# Mutating a nanobody against LuxU

The target was LuxU, a phosphorelay protein from Vibrio: MIKYRIDEALFQKSTGAEFTSNKGIHFRRLAVSGLKALHADVIEQSYSNKTLAHRLKGIVSACGLNDVASVCQKLELYDGVLNEKRTRKIISDMALNSICSLSI

The starting binder was a 118-residue nanobody: QVQLQESGGGLVQAGGSLRLSCTTSGFTFGITFVSWFRQAPGEEREFVGRIIADSGSTRYADSVKGRFTISRDNAKNTFYLQMNSLKTEDTAVYYCAAYVLSDRKLYWGQGTQVTVSS

Backbone model:
């Protein structure tokens, strides 16, 4: 499992809380809960890759996961051009690694 | 050895209720979510609903929303699917599946038959 670099300054700007503070930990737990639900949606094959990438981008942007957010934006923009199964795997792996990166 | 065991299936009249159980054992690492699927003969497996283990957050397929409820009993290592207002189109083999994040793997039960007669 890969841990992503977290931009803690952006985390604080976005959430209003320092990454390791009690309030910051609360936001991280909420984000992890959302990522687990999104990952379940991926496994259940419930939504399009465009929708999943958009939702993943929304969560990780708020958490200082800049590189993940950038990849999500590209996956969303180039939907319909990309291989469906490979893109779904990329989204799944990014969701799992983001959970790992934000978990306490 | 991880195991999932569904139980509680059977024959029920339309409009009736049934509660399925999914008993889990052997999971060294925590279950991330449990999903229920169903499969009628000659059809593909269909998502029914899921529960996120730590938050209790649930999601349901539109076809069962408002009629089915997923819950858990941590003391019994059991997840439940409460099925109300059953319809003949709910007839299927019902499966529980547990996802374990550390394994990156979805584990399946053997299934339990639900038959709804009119």
């Amino acid at each position: 499992m890969i841990k992503y670099r977290i931009d803690e300054a952006l985390f604080q700007k976005s959430t209003g809380a320092e990454f390791t503070s009690n309030k910051g930990i609360h936001f991280r737990r909420l984000a992890v809960s959302g990522l687990k639900a999104l990952h379940a949606d991926v496994i259940e094959q419930s939504y399009s890759n465009k929708t999943l990438a958009h939702r993943l981008k929304g969560i990780v942007s708020a958490c200082g996961l800049n590189d993940v957010a950038s990849v999500c934006q590209k996956l969303e923009l180039y939907d319909g051009v990309l291989n469906e199964k490979r893109t779904r795997k990329i989204i799944s792996d990014m969701a799992l690694n983001s959970i790992c990166s934000l978990s306490i | 050895q991880v195991q999932l065991q569904e139980s509680g299936g059977g024959l029920v009249q339309a409009g009736g209720s049934l509660r399925l159980s999914c008993t889990t054992s052997g999971f060294t690492f925590g279950i991330t979510f449990v999903s229920w699927f169903r499969q009628a003969p000659g059809e593909e497996r269909e998502f029914v609903g899921r529960i996120i283990a730590d938050s209790g957050s649930t999601r349901y397929a539109d076809s069962v929303k408002g009629r089915f409820t997923i819950s858990r009993d941590n003391a019994k290592n059991t997840f439940y699917l409460q099925m109300n207002s059953l319809k003949t189109e709910d007839t299927a083999v019902y499966y529980c599946a547990a996802y374990v994040l550390s394994d990156r793997k979805l584990y399946w039960g053997q299934g339990t038959q639900v038959t709804v007669s009119s």

The site was mostly helical. One stretch of LuxU offered Lys36, Ala37, His39, Ala40 and Ile43 beside the acidic Asp41 and Glu44, followed by Ser46 and Tyr47 in a loop. Another supplied Asp93 and Leu96.

All structures and binding outcomes here were computed rather than measured. Numbering runs sequentially along each chain, not by an antibody scheme. Every mutation was in the nanobody, and each step was compared with the parent sequence, meaning the best design up to that point.

1. Versus the parent sequence, L101R+R104V was predicted to bind worse. Both original side chains had rested against LuxU's Leu96, and the arginine had formed a salt bridge with its Asp93. The variant had no reliable pose, so the loss could not be traced to either mutation.

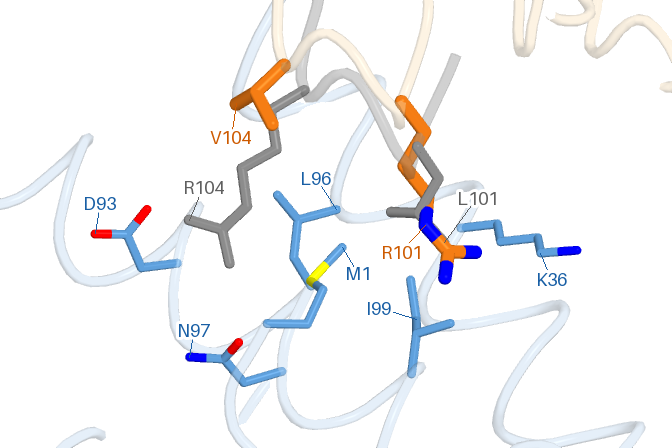
L101R+R104V near LuxU's Asp93 and Leu96, with old side chains in gray, new ones in orange and target residues in blue. In every panel, a dashed line is a polar contact in that particular model; a bond that most other predictions lack is treated as absent in the text.

2. For R50Y, predicted affinity declined sharply. The binder's Arg50, in CDR2, had formed salt bridges with LuxU's Asp41 and Glu44. Tyrosine brings no positive charge to that acidic pair, which may be why no convincing complex emerged.

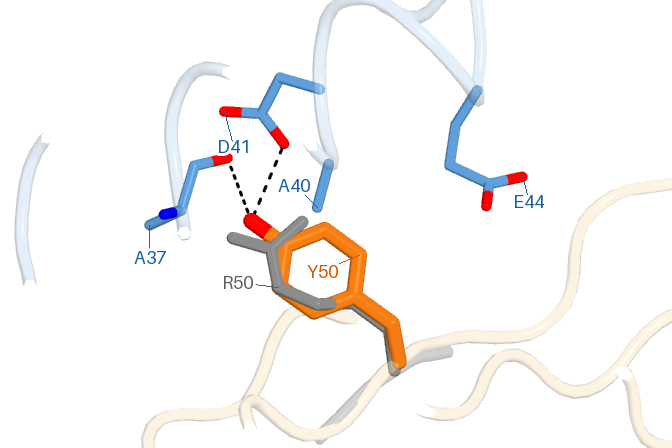
R50Y beside LuxU's Ala40, Asp41 and Glu44.

3. R50M+S55Q left computed affinity badly compromised, and the pose was uncertain. Methionine kept much of arginine's length without its charge, while the binder's Ser55 had only grazed LuxU's Ser33. Lost salt bridges were a plausible cause, though the mutations were not separated.

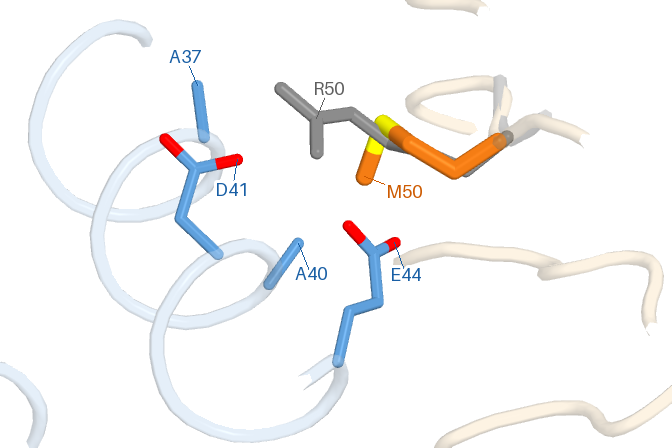
R50M laid onto the earlier design's pose, near LuxU's Asp41 and Glu44.

4. The R104Y variant was predicted to bind LuxU far worse, and could not be placed reliably. A tyrosine at this CDR3 position could in principle cover the target's Leu96, but could not replace the salt bridge to its Asp93.

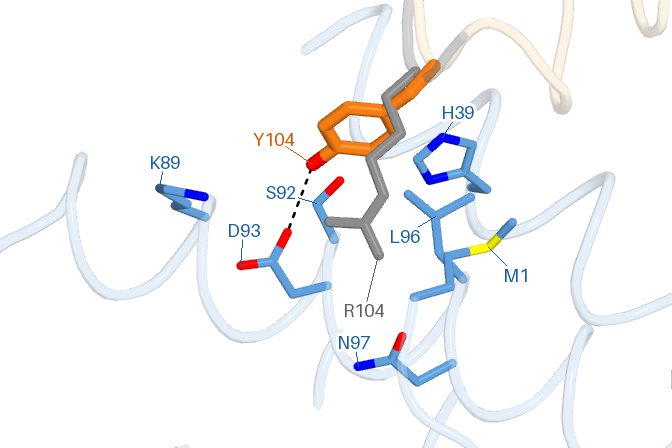
R104Y with LuxU's Asp93, Leu96 and Asn97.

5. Modelled with LuxU, F33L seemed a stronger binder and became the parent sequence. This CDR1 leucine touched the target's Ala40 and Ile43, as phenylalanine had. The binder's Tyr99 and Leu106 gained contacts with LuxU's Leu96 and Ile43 respectively, while others went, including Ser35's hydrogen bond to target Glu44. The smaller side chain may have let CDR3 settle closer.

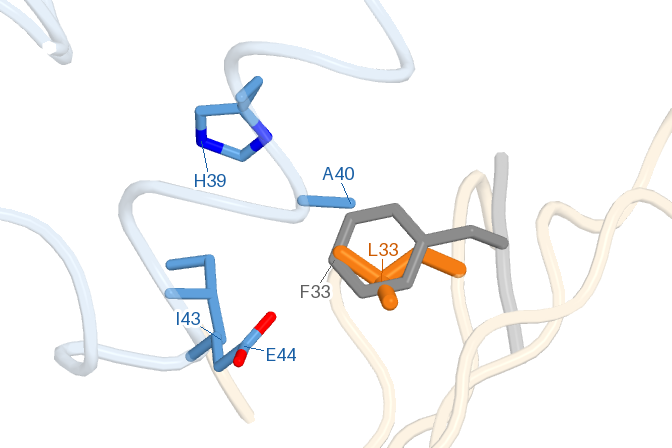
F33L beside LuxU's Ala40 and Ile43.

6. Versus the parent sequence, I52F was predicted to bind about equally well, and was not kept. The CDR2 isoleucine had touched LuxU's Ala37 and Ala40, whereas the ring reached only Ala40. The binder gained a salt bridge from Arg50 to target Glu44 and lost one from Asp54 to target Lys36, perhaps an even trade.

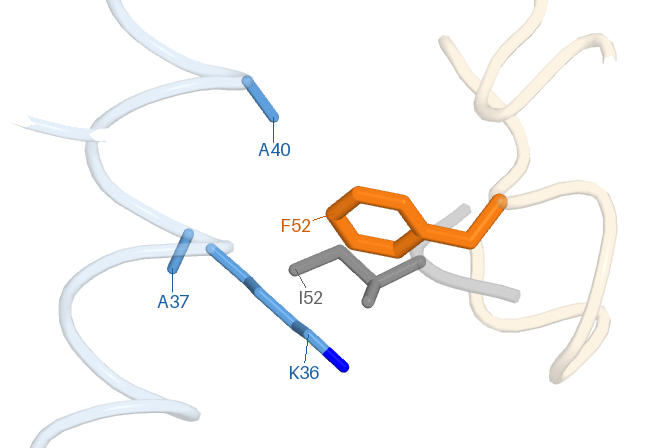
I52F near LuxU's Lys36, Ala37 and Ala40.

7. For R104W, computed affinity fell steeply. In this parent sequence, the arginine lay against LuxU's Leu96 and hydrogen-bonded to its Asn97. Tryptophan gave no dependable pose, suggesting that a rigid ring was a poor substitute for a flexible chain with a charged tip.

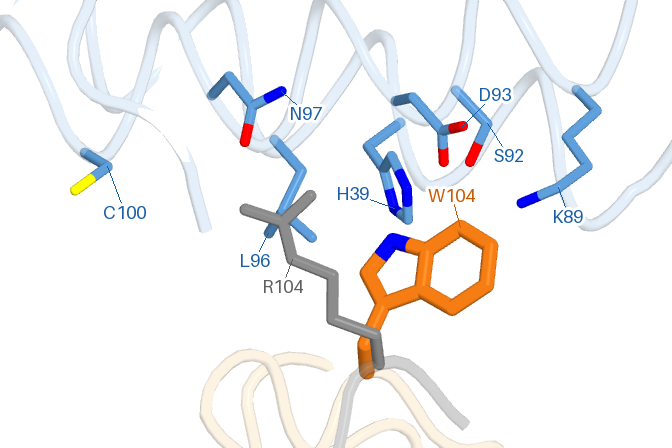
R104W among LuxU's Asp93, Leu96 and Asn97.

8. V34L greatly improved predicted affinity and was carried forward. Neither valine nor leucine at this CDR1 position made steady contact with LuxU, although the binder's Arg104 regained its salt bridge to target Asp93. This position usually faces the nanobody's core, so leucine may have adjusted the loop from beneath, but the contacts did not explain so large a gain.

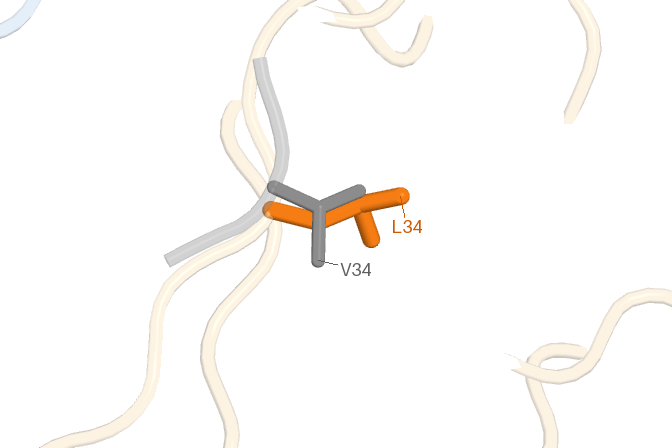
V34L, with no LuxU residue close enough to be drawn.

9. The G30S+I52F variant was expected to bind worse. Binder position 30 had no lasting target contact before or after. The new ring touched LuxU's Lys36 instead of Ala37 and kept Ala40. The binder's Asp54 lost its salt bridge while Arg50 gained bridges to both target acids, a mixed picture that left the decline unexplained.

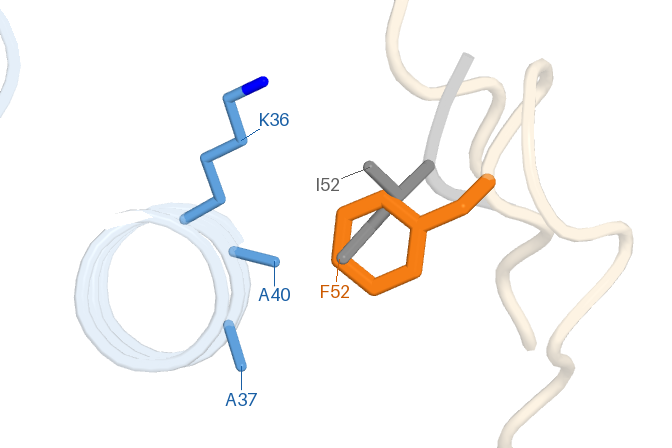
I52F with LuxU's Lys36, Ala37 and Ala40.

10. In the model, L33W+Y99N seemed a much weaker binder, with no trustworthy pose. The leucine had covered LuxU's Ala40 and Ile43, and the CDR3 tyrosine its His39, Ile43 and Leu96. Tryptophan may have crowded the helix, asparagine may have left the hydrophobic surface bare, or both.

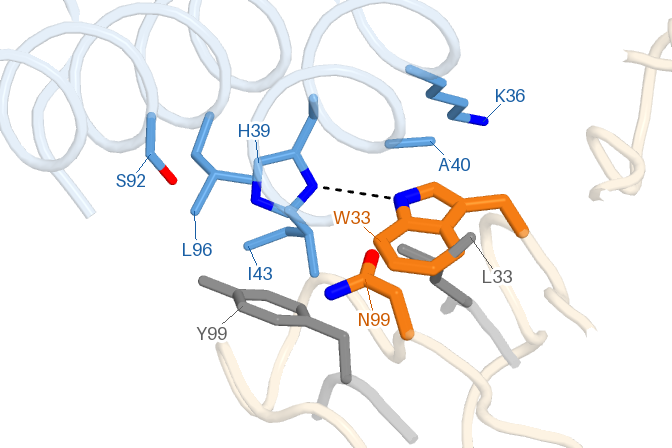
L33W+Y99N near LuxU's His39, Ala40, Ile43 and Leu96.

11. Versus the parent sequence, L101Y+R104A was predicted to bind far worse. The tyrosine touched LuxU's Met1, Leu96 and Ile99 and hydrogen-bonded to the target backbone. Alanine, however, merely brushed LuxU's Met1, giving up arginine's contacts with Asp93, Leu96 and Asn97. The added contacts apparently could not make up for those lost.

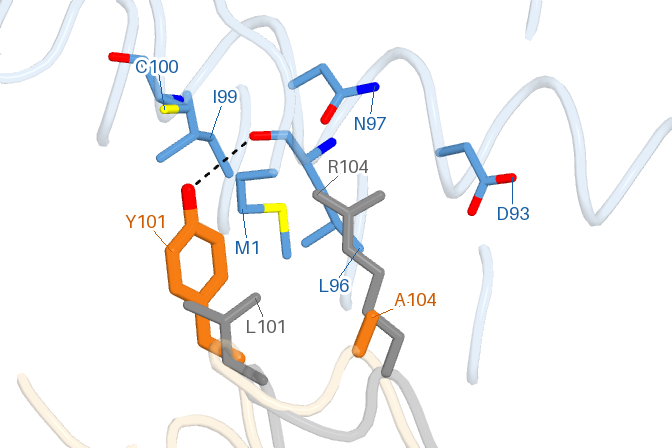
L101Y+R104A with LuxU's Met1, Asp93, Leu96 and Ile99.

12. For R59N, modelled affinity dropped sharply. This CDR2 arginine had made a salt bridge with LuxU's Glu44 and a hydrogen bond with its Tyr47. The shorter, neutral asparagine held no steady contact, and a new bridge from the binder's Arg50 to target Asp41 did not appear to compensate.

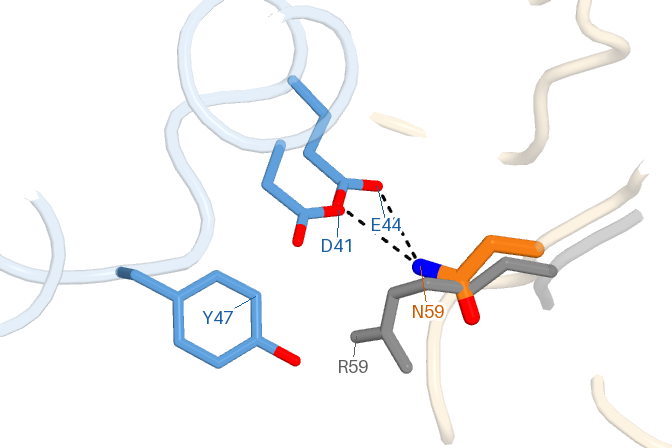
R59N near LuxU's Asp41, Glu44 and Tyr47.

13. I52F alone, now on the parent sequence carrying Leu33 and Leu34, severely compromised predicted affinity. The ring touched only LuxU's Ala40, while the binder's Leu33 left target Ile43 and Tyr99 left target Leu96. Salt bridges were gained elsewhere, suggesting that charge pairing could not offset poorer hydrophobic packing.

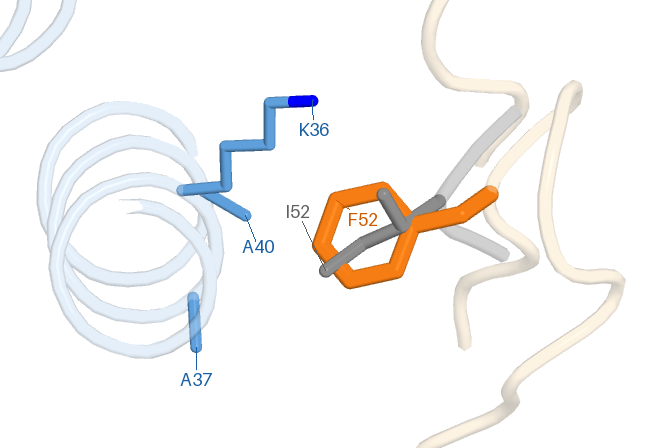
I52F beside LuxU's Lys36, Ala37 and Ala40.

14. The L33F+I52F variant was predicted to bind better and became the parent sequence. The binder's Phe52 now spanned LuxU's Lys36, Ala37 and Ala40, and the restored Phe33 covered target Ala40, Ile43 and Glu44. Binder Ser35 and Phe37 also engaged that glutamate, though some contacts went, including Asp54's salt bridge. Only position 33 differed from the step 13 variant, so the fit of one ring seemed to depend on the other.

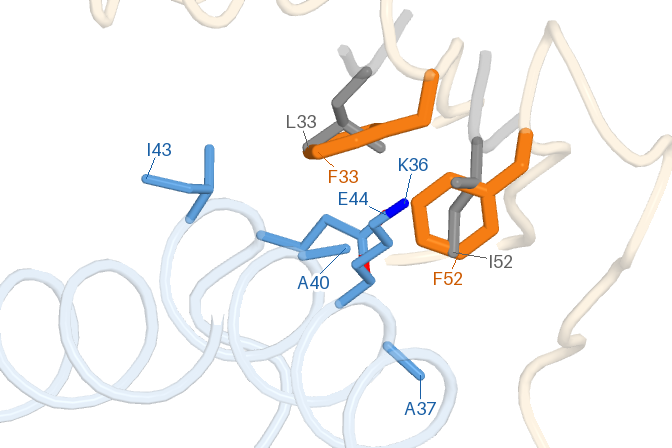
L33F+I52F along LuxU's Lys36, Ala37, Ala40, Ile43 and Glu44.

15. Modelled with the target, F33N+R50E seemed a far weaker binder and found no clear pose. Asparagine removed the ring over LuxU's Ala40 and Ile43, while glutamate put a negative charge where arginine had paired with its Asp41 and Glu44. Either could have been costly.

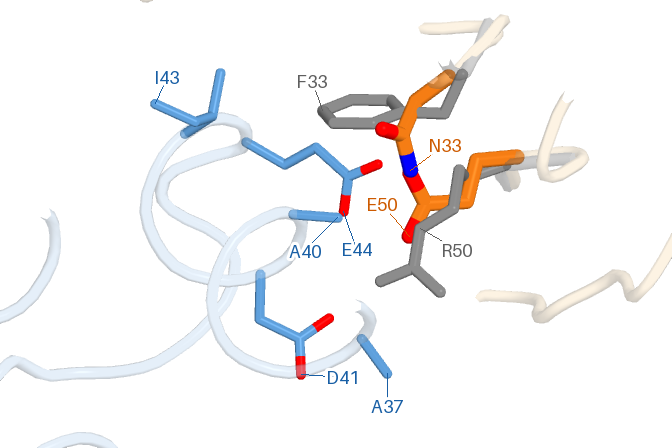
F33N+R50E laid onto the earlier design's pose, near LuxU's Asp41, Ile43 and Glu44.

16. Versus the new parent sequence, R104Y was computed to bind worse. Arginine's only contact here had been with LuxU's Leu96. Tyrosine kept it, added target Ile43, Lys89 and Ser92, and hydrogen-bonded to that serine. The binder's Arg50 lost a hydrogen bond to the target backbone, but the contacts gave no clear reason for the decline.

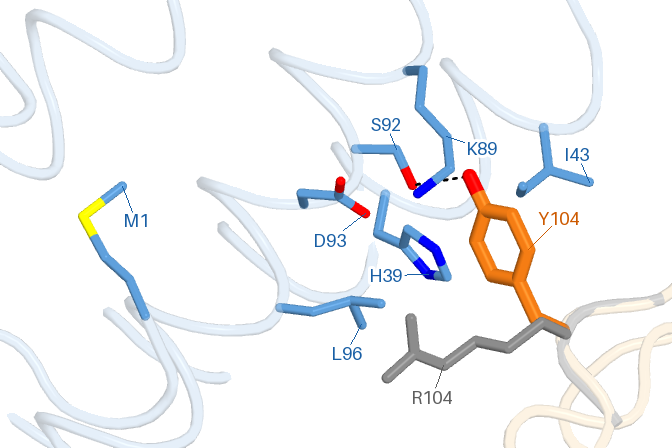
R104Y among LuxU's Ile43, Lys89, Ser92 and Leu96.

17. For R50N, predicted affinity declined. Asparagine managed a hydrogen bond to LuxU's Glu44, but lost arginine's salt bridges, its packing and its bond to the backbone of target Ala37. The binder's Arg59 also gave up hydrogen bonds to LuxU's Ser46 and Tyr47. Polarity alone seemed insufficient beside the acids.

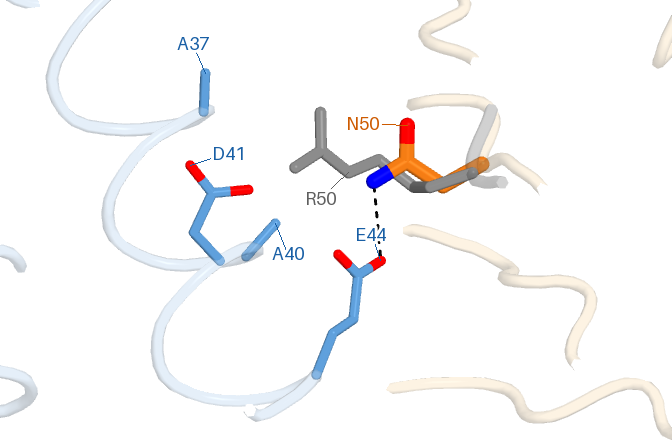
R50N beside LuxU's Ala37, Asp41 and Glu44.

18. The R50Q+F52Y variant was expected to bind far worse, and its placement was unresolved. Glutamine removed the charge facing LuxU's Asp41 and Glu44, and tyrosine added a hydroxyl to the ring lying over its Ala37 and Ala40. This step could not divide the cost between them.

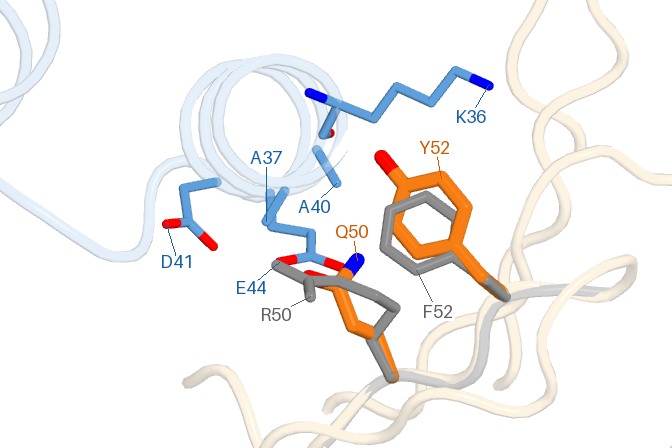
R50Q+F52Y laid onto the earlier design's pose, near LuxU's Lys36, Ala40, Asp41 and Glu44.

19. F52Y alone left computed affinity much reduced. Tyrosine touched LuxU's Lys36 and hydrogen-bonded to its backbone, but no longer covered target Ala37 or Ala40. The binder's framework Phe47 also lost contact with LuxU's Glu44 and Ser46. Satisfying the hydroxyl may have drawn the ring off the alanines.

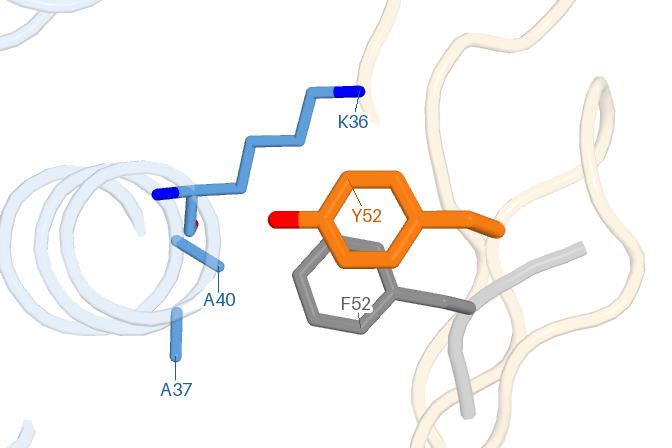
F52Y with LuxU's Lys36, Ala37 and Ala40.

The best design came from step 14 and was predicted to bind far better than the start, with a confidently modelled interface. Because position 33 had returned to phenylalanine, its net change was V34L+I52F.

Its sequence was: QVQLQESGGGLVQAGGSLRLSCTTSGFTFGITFLSWFRQAPGEEREFVGRIFADSGSTRYADSVKGRFTISRDNAKNTFYLQMNSLKTEDTAVYYCAAYVLSDRKLYWGQGTQVTVSS

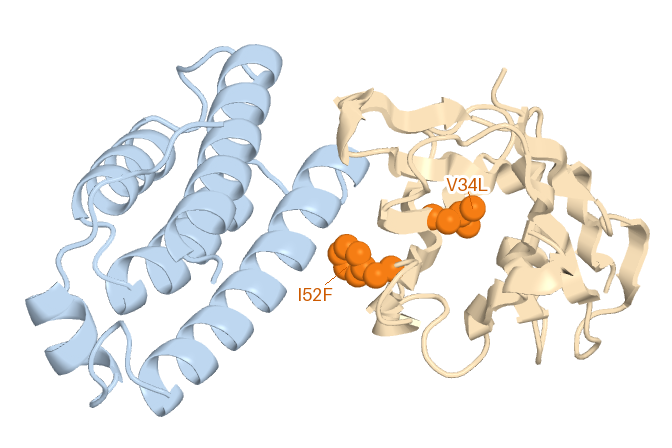
The whole final complex, with LuxU in pale blue, the nanobody in pale orange and the V34L+I52F side chains as orange spheres.

Against LuxU, the predictions favored long, positive side chains facing the target's Asp41 and Glu44, supplied by the binder's Arg50 and Arg59. Binder Ser35, Phe37 and Phe47 completed the surroundings of that glutamate. For the nonpolar face around LuxU's Ala37, Ala40 and Ile43, they favored the binder's Phe33 and Phe52 as a pair, with Leu34 helping despite making no steady target contact. In CDR3, Tyr99 and Leu106 covered target Ile43, while Leu101 and Arg104 covered target Leu96. Arginine was preferred at 104 even when it made no salt bridge.

The predictions argued against removing any of those arginines, adding a hydroxyl to the ring at 52, or pairing Phe52 with Leu33 once Leu34 was present. Extra contacts alone were a poor guide to predicted affinity, and the same mutation could fare very differently when its neighbors changed.